User: The target is a PilZ domain-containing protein from Pontibacillus: MYYKRNEPFRYTFGTPISGVIQKAESEKEPHTYEAKILDLSQHGAKIEVVHTEKWDSDTPVLIQFTLLEEEFVANGIVKWHKLLGSTHLYGLDLETSEEWRKSLINTLKQVARNNL

The starting antibody Fv, numbered sequentially along its heavy (H:) and light (L:) chains, is: VH: DVQLQESGPSLVKPSQTLSLTCSVTGDSVSSHSWSWIRKFPGNRLEYMGYVKSDGDAGYNPSLKSRISITRDTSKNQYYLDLNSVTTEDTATYYCANTILEYWGQGTLVTVSA VL: DIVLTQSPATLSVTPGNSVSLSCRASQSVDQYLHWYQQKSHESPRLLIKYVMMILSGIPSRFSGSGSGTDFTLSINSVETEDFGMYFCQQRGSKPSTFGGGTKLEIK

Modelled complex:
């Protein structure tokens, strides 16, 4: 993990963390998918999902994960999608509050100190 | 399949300590955070506190001087101790995981002289 | 503490009709809002977590919406097994708090 003076703090996990994700729209049959979170920043995430849907850019989503027993949930939108074999990769922009971002950064600093 | 079961006395006298046990099966007490919740007569729910996987605990400030939540990893159990009870502590007590997806069946504790 | 106000306190409905239950927070809880059903003599059952994430085994007639301070649980075409108490819970600020509940009863 590292950061530069002019770049947003972004953490890439050595082992992806587990989370859940769902479309944030009314659906006939809403479905929550398991996700693996590859990296996180105060305003974005890169995730893997194994599912039969394909979410295009601008699909609104709700993502939830736990780090060091701290809960995080955020609205977001899909910014890009890539299919690698059977795995869907999504880049997400997250809508976050200042308190959410402070908590995330403090938790990620602790994750980095624990070499996680 | 995680299962939780409360055990302990159904009657406690005022000024005594209320002590309850939650027995956990299907998951390890040391792997996750676990909570206590109570429901008063009249359907009011109160989140009492939790114990984390590392043994650190957090409590509702309204109970902080009286409450202790601990665990015994060898027995796969965690505990509630509530000191100096009054009749206002009469409630059904539930153990649950911290995200409250799995709940015990609940145990009614009456505080009465 | 964050106060959650549920309305109405009692909702009488004929099976087959749709209902909406309100939960309002005294300050923002972002998306840290959860819904429970509790029937007589049972433990609470988590229906929906994080505003809209339906738990496995929960009928699709249940849905959740809202954000910040204003949240809704909707039940499309109420069935007889749906009668009971409904509670919202926030975990956006410590201590976690619950609403006072809405009783859903047969009309």
């Amino acid at each position: 993990m590292y950061y530069k003076r002019n770049e947003p703090f972004r953490y890439t996990f050595g082992t992806p963390i587990s989370g859940v994700i769902q479309k944030a729209e009314s659906e006939k049959e809403p479905h929550t998918y398991e996700a693996k979170i590859l990296d996180l920043s105060q305003h974005g995430a890169k995730i893997e999902v194994v599912h039969t849907e394909k979410w295009d850019s601008d699909t609104p989503v709700l993502i939830q994960f736990t780090l060091l027993e701290e809960e995080f949930v955020a609205n977001g939108i899909v910014k890009w999608h890539k299919l690698l074999g059977s795995t869907h990769l999504y880049g997400l922009d997250l809508e976050t509050s200042e308190e959410w971002r402070k908590s995330l950064i403090n938790t990620l600093k602790q994750v980095a100190r624990n070499n996680l | 399949d995680v299962q939780l079961q409360e055990s302990g006395p159904s009657l406690v006298k005022p000024s005594q300590t209320l002590s309850l046990t939650c027995s956990v099966t299907g998951d390890s007490v040391s792997s996750h955070s676990w909570s206590w919740i109570r429901k008063f007569p009249g359907n009011r729910l109160e989140y009492m506190g939790y114990v984390k996987s590392d043994g650190d605990a957090g409590y509702n400030p309204s109970l902080k001087s009286r409450i202790s939540i601990t665990r015994d990893t060898s027995k796969n159990q965690y505990y509630l101790d509530l000191n100096s009870v009054t009749t206002e502590d009469t409630a059904t007590y539930y153990c649950a995981n911290t995200i409250l997806e799995y709940w015990g069946q609940g145990t009614l504790v009456t505080v009465s002289a | 503490d964050i106060v959650l106000t549920q309305s109405p306190a009692t909702l009488s409905v004929t099976p087959g009709n749709s209902v909406s239950l309100s939960c309002r927070a005294s300050q923002s809880v972002d998306q840290y809002l959860h819904w429970y059903q509790q029937k007589s003599h049972e433990s609470p059952r988590l229906l929906i977590k994080y505003v809209m994430m339906i738990l496995s085994g929960i009928p699709s007639r249940f849905s959740g919406s809202g954000s910040g301070t204003d949240f809704t649980l909707s039940i499309n075409s109420v069935e007889t097994e749906d009668f009971g108490m409904y509670f919202c819970q926030q975990r956006g600020s410590k201590p976690s708090t619950f609403g006072g509940g809405t009783k859903l009863e047969i009309k």

Expert: All structures and effects on binding here are a prediction model's best guesses, and none is measured.

User: In the first trial, does H:I99L+L:Q31Y improve complementarity with the target?

Expert: Yes, predicted binding improves. In CDR-H3, H:I99 has no stable contact, whereas leucine rests against target E71. In CDR-L1, tyrosine touches the same target residues as glutamine: L62, V73 and N75. Its ring may cover that partly hydrophobic patch better, though either edit could explain the gain. This becomes the template, the base for further edits.

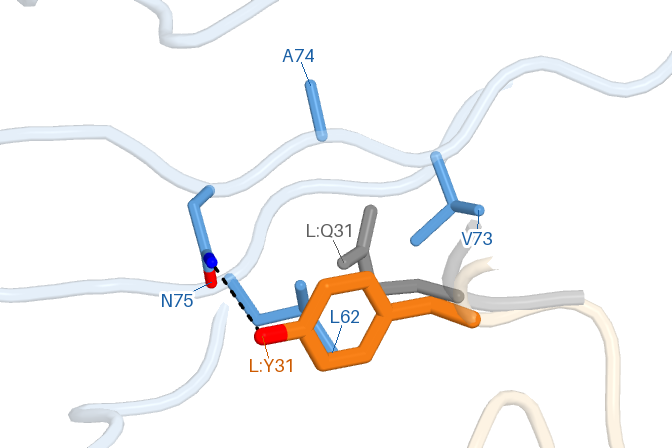
L:Q31Y beside target L62, V73 and N75, with the old side chain gray, the new one orange and the target blue. Here and below, any dashes link polar atoms that lie close in one sampled model; only those that persist from model to model count as bonds in the text.

User: Does H:S33A+H:K52R weaken binding?

Expert: Yes, sharply, in the prediction. In the template, H:S33 hydrogen-bonds to target E69 and H:K52 lies against it. Alanine cannot make that side-chain bond, which may matter, but the variant has no reliable placement from which to read new contacts.

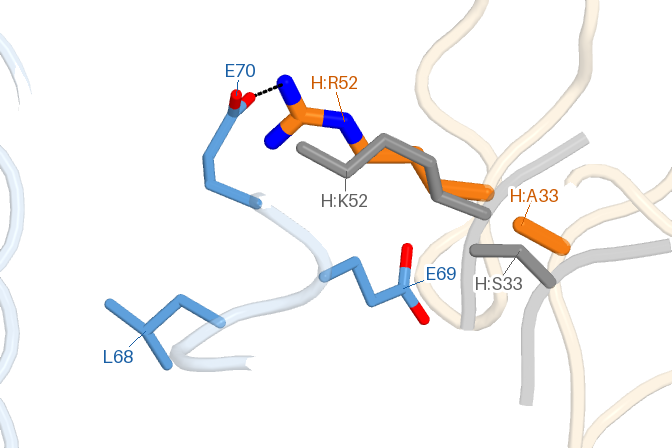
H:S33A and H:K52R near target L68, E69 and E70.

User: Should I prioritize H:S53N+L:Y32S when choosing binders to make?

Expert: No, expected binding falls steeply. H:S53 hydrogen-bonds to target E69, while L:Y32 bonds to the backbone of target E71 and V73 and covers E71 through V73. The variant's position is uncertain, but serine is probably too short to replace that tyrosine.

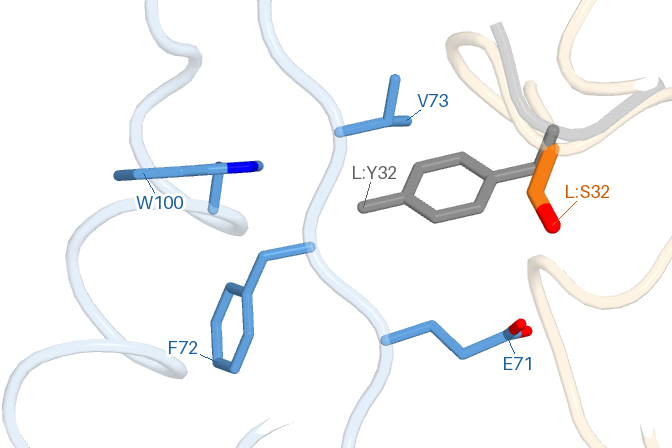
L:Y32S with target E71, F72, V73 and W100.

User: Would L:Y31E+L:R91S be a gain or a loss?

Expert: A large predicted loss, with no dependable binding arrangement. Serine gives up the salt bridge from L:R91, in CDR-L3, to target E71, and glutamate brings charge to the position facing target L62 and V73. Either could be costly.

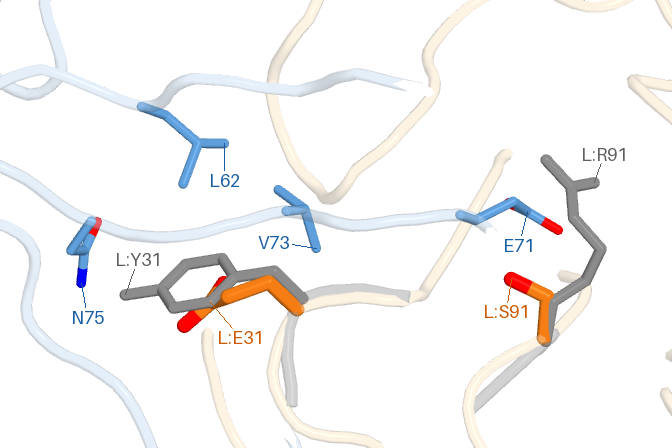
L:Y31E+L:R91S laid onto the template's pose, near target L62, E71, V73 and N75.

User: H:S53R+L:Y50K: keep or toss, binding-wise?

Expert: Toss; modelled binding is far worse. L:Y50, in CDR-L2, hydrogen-bonds to target Q64 and E71 and sits against Q64 and V73. Lysine lacks its flat ring, and arginine may crowd the place where H:S53 meets target E69. Both ideas are tentative, since the model cannot settle on a complex.

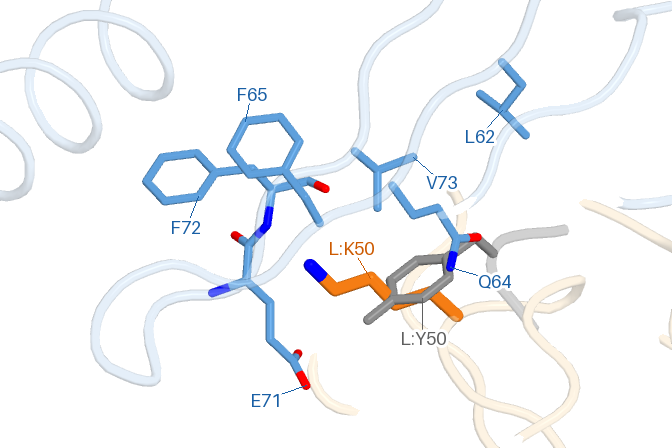
L:Y50K among target Q64, E71 and V73.

User: Does H:H32K+L:Y31S make a better fit with the target?

Expert: No, predicted binding worsens. H:H32 only grazes target E69, and lysine finds no lasting partner despite its favorable charge. Serine at L:31 retains target V73 but loses L62 and N75, suggesting that it is too small to span the patch.

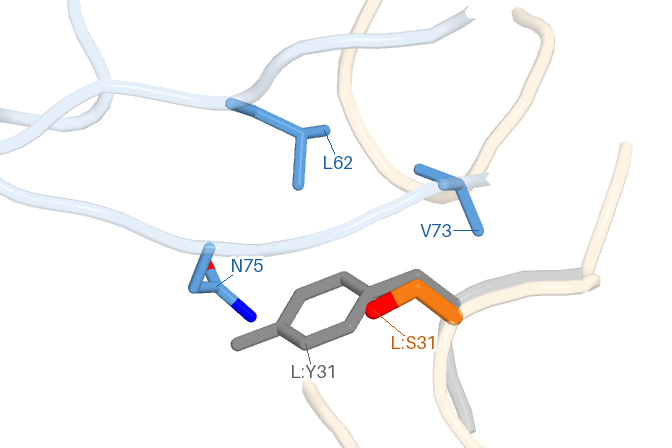
L:Y31S facing target L62, V73 and N75.

User: Is binding weakened by L:Y31S+L:Y50K?

Expert: Yes, it is computed to be much weaker. Both tyrosines touch target V73 in the template, so removing them plausibly strips much of the cover from that strand. Their replacements cannot be located with confidence.

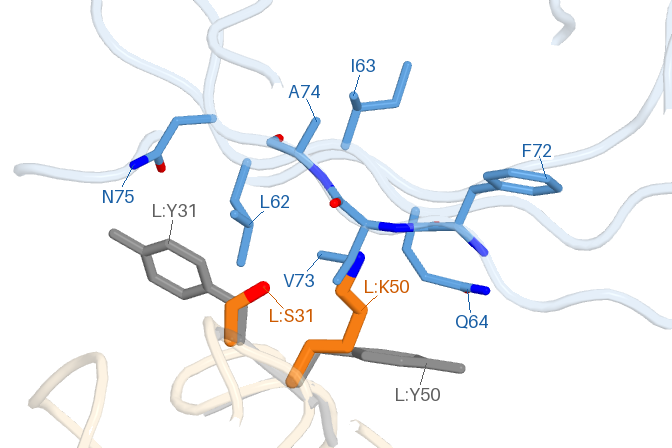
L:Y31S+L:Y50K overlaid on the template's pose, around target L62, Q64, V73 and N75.

User: Does L:K49F+L:Y50S deserve priority?

Expert: No, predicted binding drops heavily, and no trustworthy complex emerges. The framework residue L:K49 merely brushes target V20. I suspect the greater cost is at L:50, where serine keeps a hydroxyl but lacks tyrosine's reach toward target Q64 and E71.

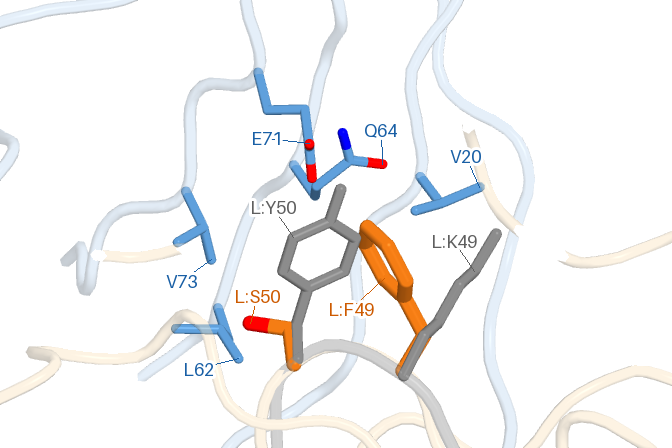
L:K49F+L:Y50S superimposed on the template's pose, with target V20, Q64, E71 and V73.

User: Is H:L99R+L:M53I a gain or a loss?

Expert: A large loss, by prediction. L:M53 nestles against target V20, L62, I63 and Q64, where stiffer, branched isoleucine may fit poorly. Arginine in place of H:L99 could in principle pair with target E71, but the structure is too uncertain to show that or to separate the edits.

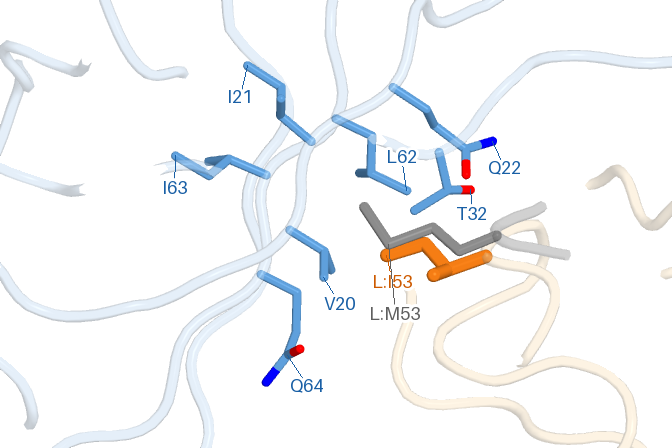
L:M53I beside target V20, L62, I63 and Q64.

User: Keep or toss H:H32T+L:D30E?

Expert: Keep; predicted binding improves. L:D30 hydrogen-bonds to target S97 in the starting design but has no steady partner in the template. Glutamate restores that bond, presumably through its extra carbon of reach. Threonine at H:32 skims target E69 just as histidine does, so its share is unclear. Both edits join the template.

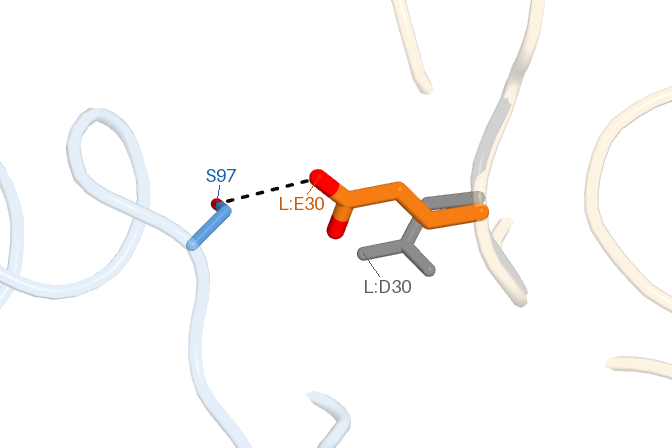
L:D30E next to target S97.

User: On this template, does H:S33A+H:K52R improve complementarity?

Expert: No, modelled binding worsens. This time the contacts are readable: where H:K52 rests on target E69, arginine forms salt bridges with E69 and E70. However, H:A33 loses serine's hydrogen bond and hardly reaches E69. That bond may be worth more than the added charge pairs, which are probably exposed to water.

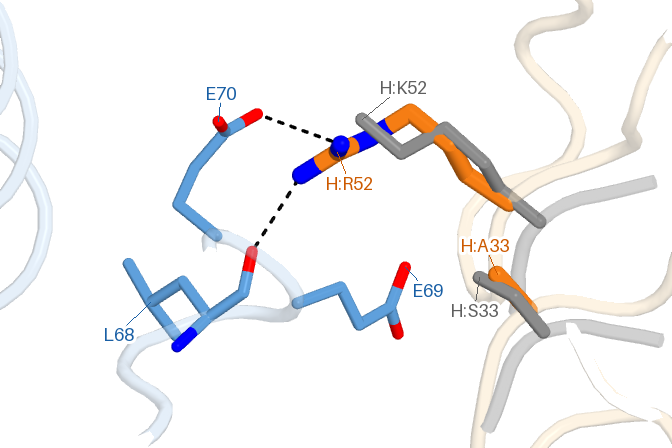
H:S33A and H:K52R alongside target L68, E69 and E70.

User: Does H:K52R+L:Y31H weaken binding?

Expert: Yes, greatly, according to the model, which finds no convincing placement. H:S33 is intact here, so arginine near target E69 may be a liability itself. Alternatively, histidine may cover target L62, V73 and N75 less well than tyrosine.

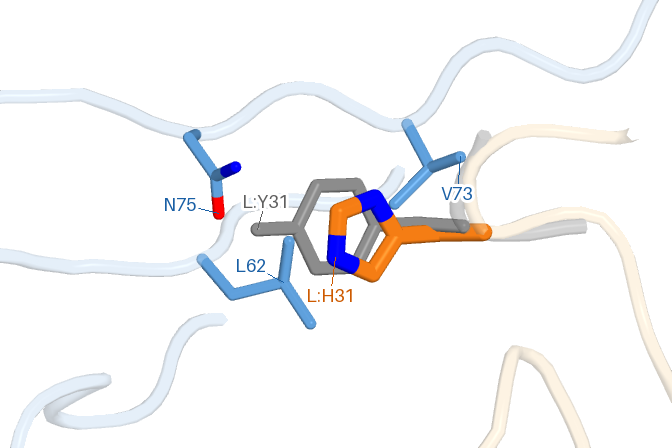
L:Y31H near target L62, V73 and N75.

User: Should L:Y31H+L:L55E be a priority?

Expert: No, expected binding falls a long way. Histidine holds on to target L62 and V73 but loses N75, and neighboring L:Y32 loses its hydrogen bond to the target E71 backbone. The smaller ring may unsettle the loop. Neither residue at L:55 steadily touches the target, though an indirect effect is possible.

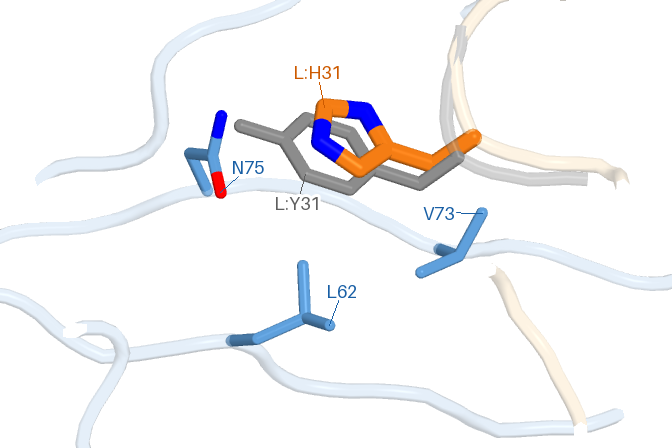
L:Y31H against target L62, V73 and N75.

User: Would H:L99E+L:R91K gain or lose binding?

Expert: Neither; predicted binding is about the same, so the template stays. Lysine preserves the salt bridge to target E71, but H:L99, L:R91 and L:Y32 all give up their packing on it, and H:E99 puts a like charge nearby. The contacts do not explain why this costs so little, although the surviving bridge may help.

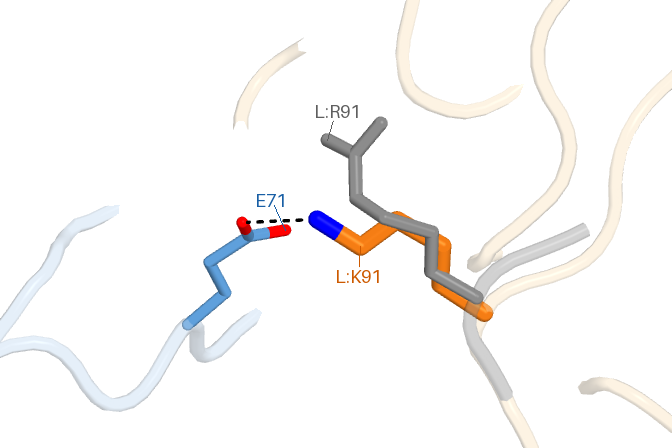
L:R91K with target E71.

User: And L:Y31I+L:Y50H, keep or toss?

Expert: Toss; computed binding is much worse, and the docking is unreliable. Isoleucine is hydrophobic enough for target L62 and V73 but lacks tyrosine's broad face. Histidine keeps a ring, yet may be too short to link target Q64 and E71.

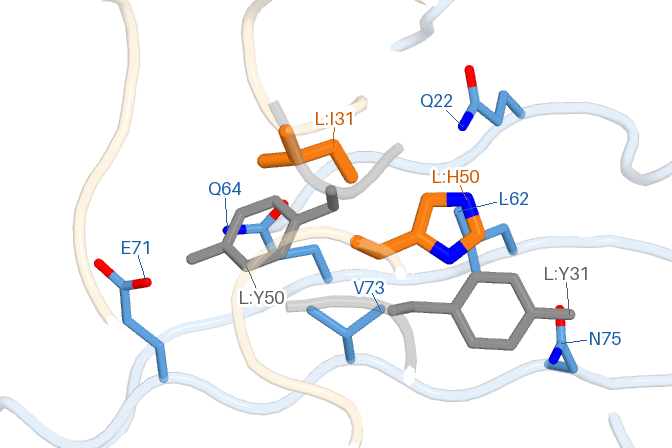
L:Y31I and L:Y50H around target L62, Q64, E71, V73 and N75.

User: Does L:Y50N+L:I54L improve the interface?

Expert: No, predicted binding worsens greatly. Asparagine still hydrogen-bonds to target E71 and touches V73, but loses Q64 entirely. L:I54 brushes target Q22, P30 and T32, while leucine brushes only T32. Elsewhere, L:M52 leaves target A24 and L:R91 stops packing on E71. L:Y31 gains a hydrogen bond to target N75, apparently too little to compensate.

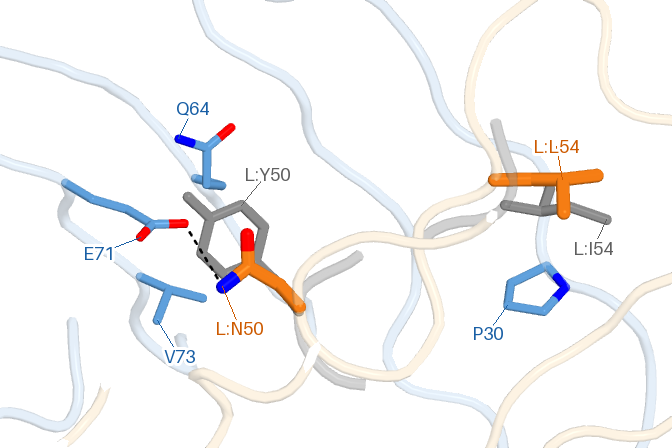
L:Y50N and L:I54L near target P30, Q64, E71 and V73.

User: Which design comes out best overall?

Expert: The template carrying H:H32T+H:I99L+L:D30E+L:Q31Y. It is predicted to bind far better than the start, with moderate confidence in its interface.

Its sequence is: VH: DVQLQESGPSLVKPSQTLSLTCSVTGDSVSSTSWSWIRKFPGNRLEYMGYVKSDGDAGYNPSLKSRISITRDTSKNQYYLDLNSVTTEDTATYYCANTLLEYWGQGTLVTVSA VL: DIVLTQSPATLSVTPGNSVSLSCRASQSVEYYLHWYQQKSHESPRLLIKYVMMILSGIPSRFSGSGSGTDFTLSINSVETEDFGMYFCQQRGSKPSTFGGGTKLEIK

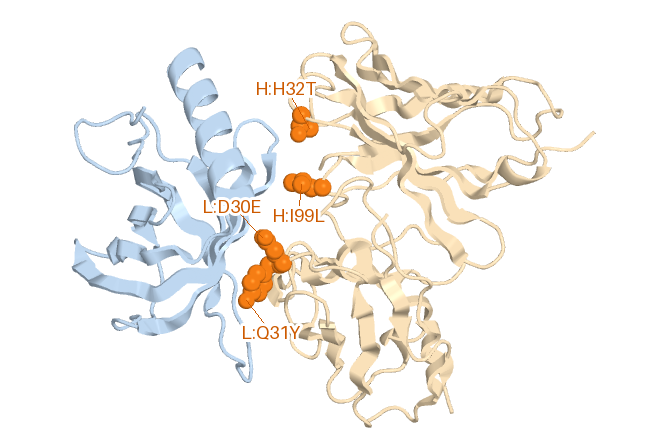
The whole final complex, with the target pale blue, the binder pale orange and the changed side chains as orange spheres.

User: What does this target want from a binder?

Expert: The predictions favor broad side chains over its strands, with polar contacts alongside. That means tyrosine at L:31 over target L62, V73 and N75, at L:32 along the E71 and V73 backbone, and at L:50 linking Q64 and E71. Flexible L:M52 and L:M53 cover the adjoining surface around target V20, A24 and L62.

They also favor a positive charge at L:91 for target E71, with leucine at H:99 nearby, and glutamate at L:30 reaching target S97. The small hydroxyl groups of H:S33 and H:S53 hold target E69, beside H:K52.

Avoid shrinking the tyrosines, removing the L:91 charge, or assuming that extra arginines will help near the acidic residues. Because the edits come in pairs, each single-position preference remains an inference.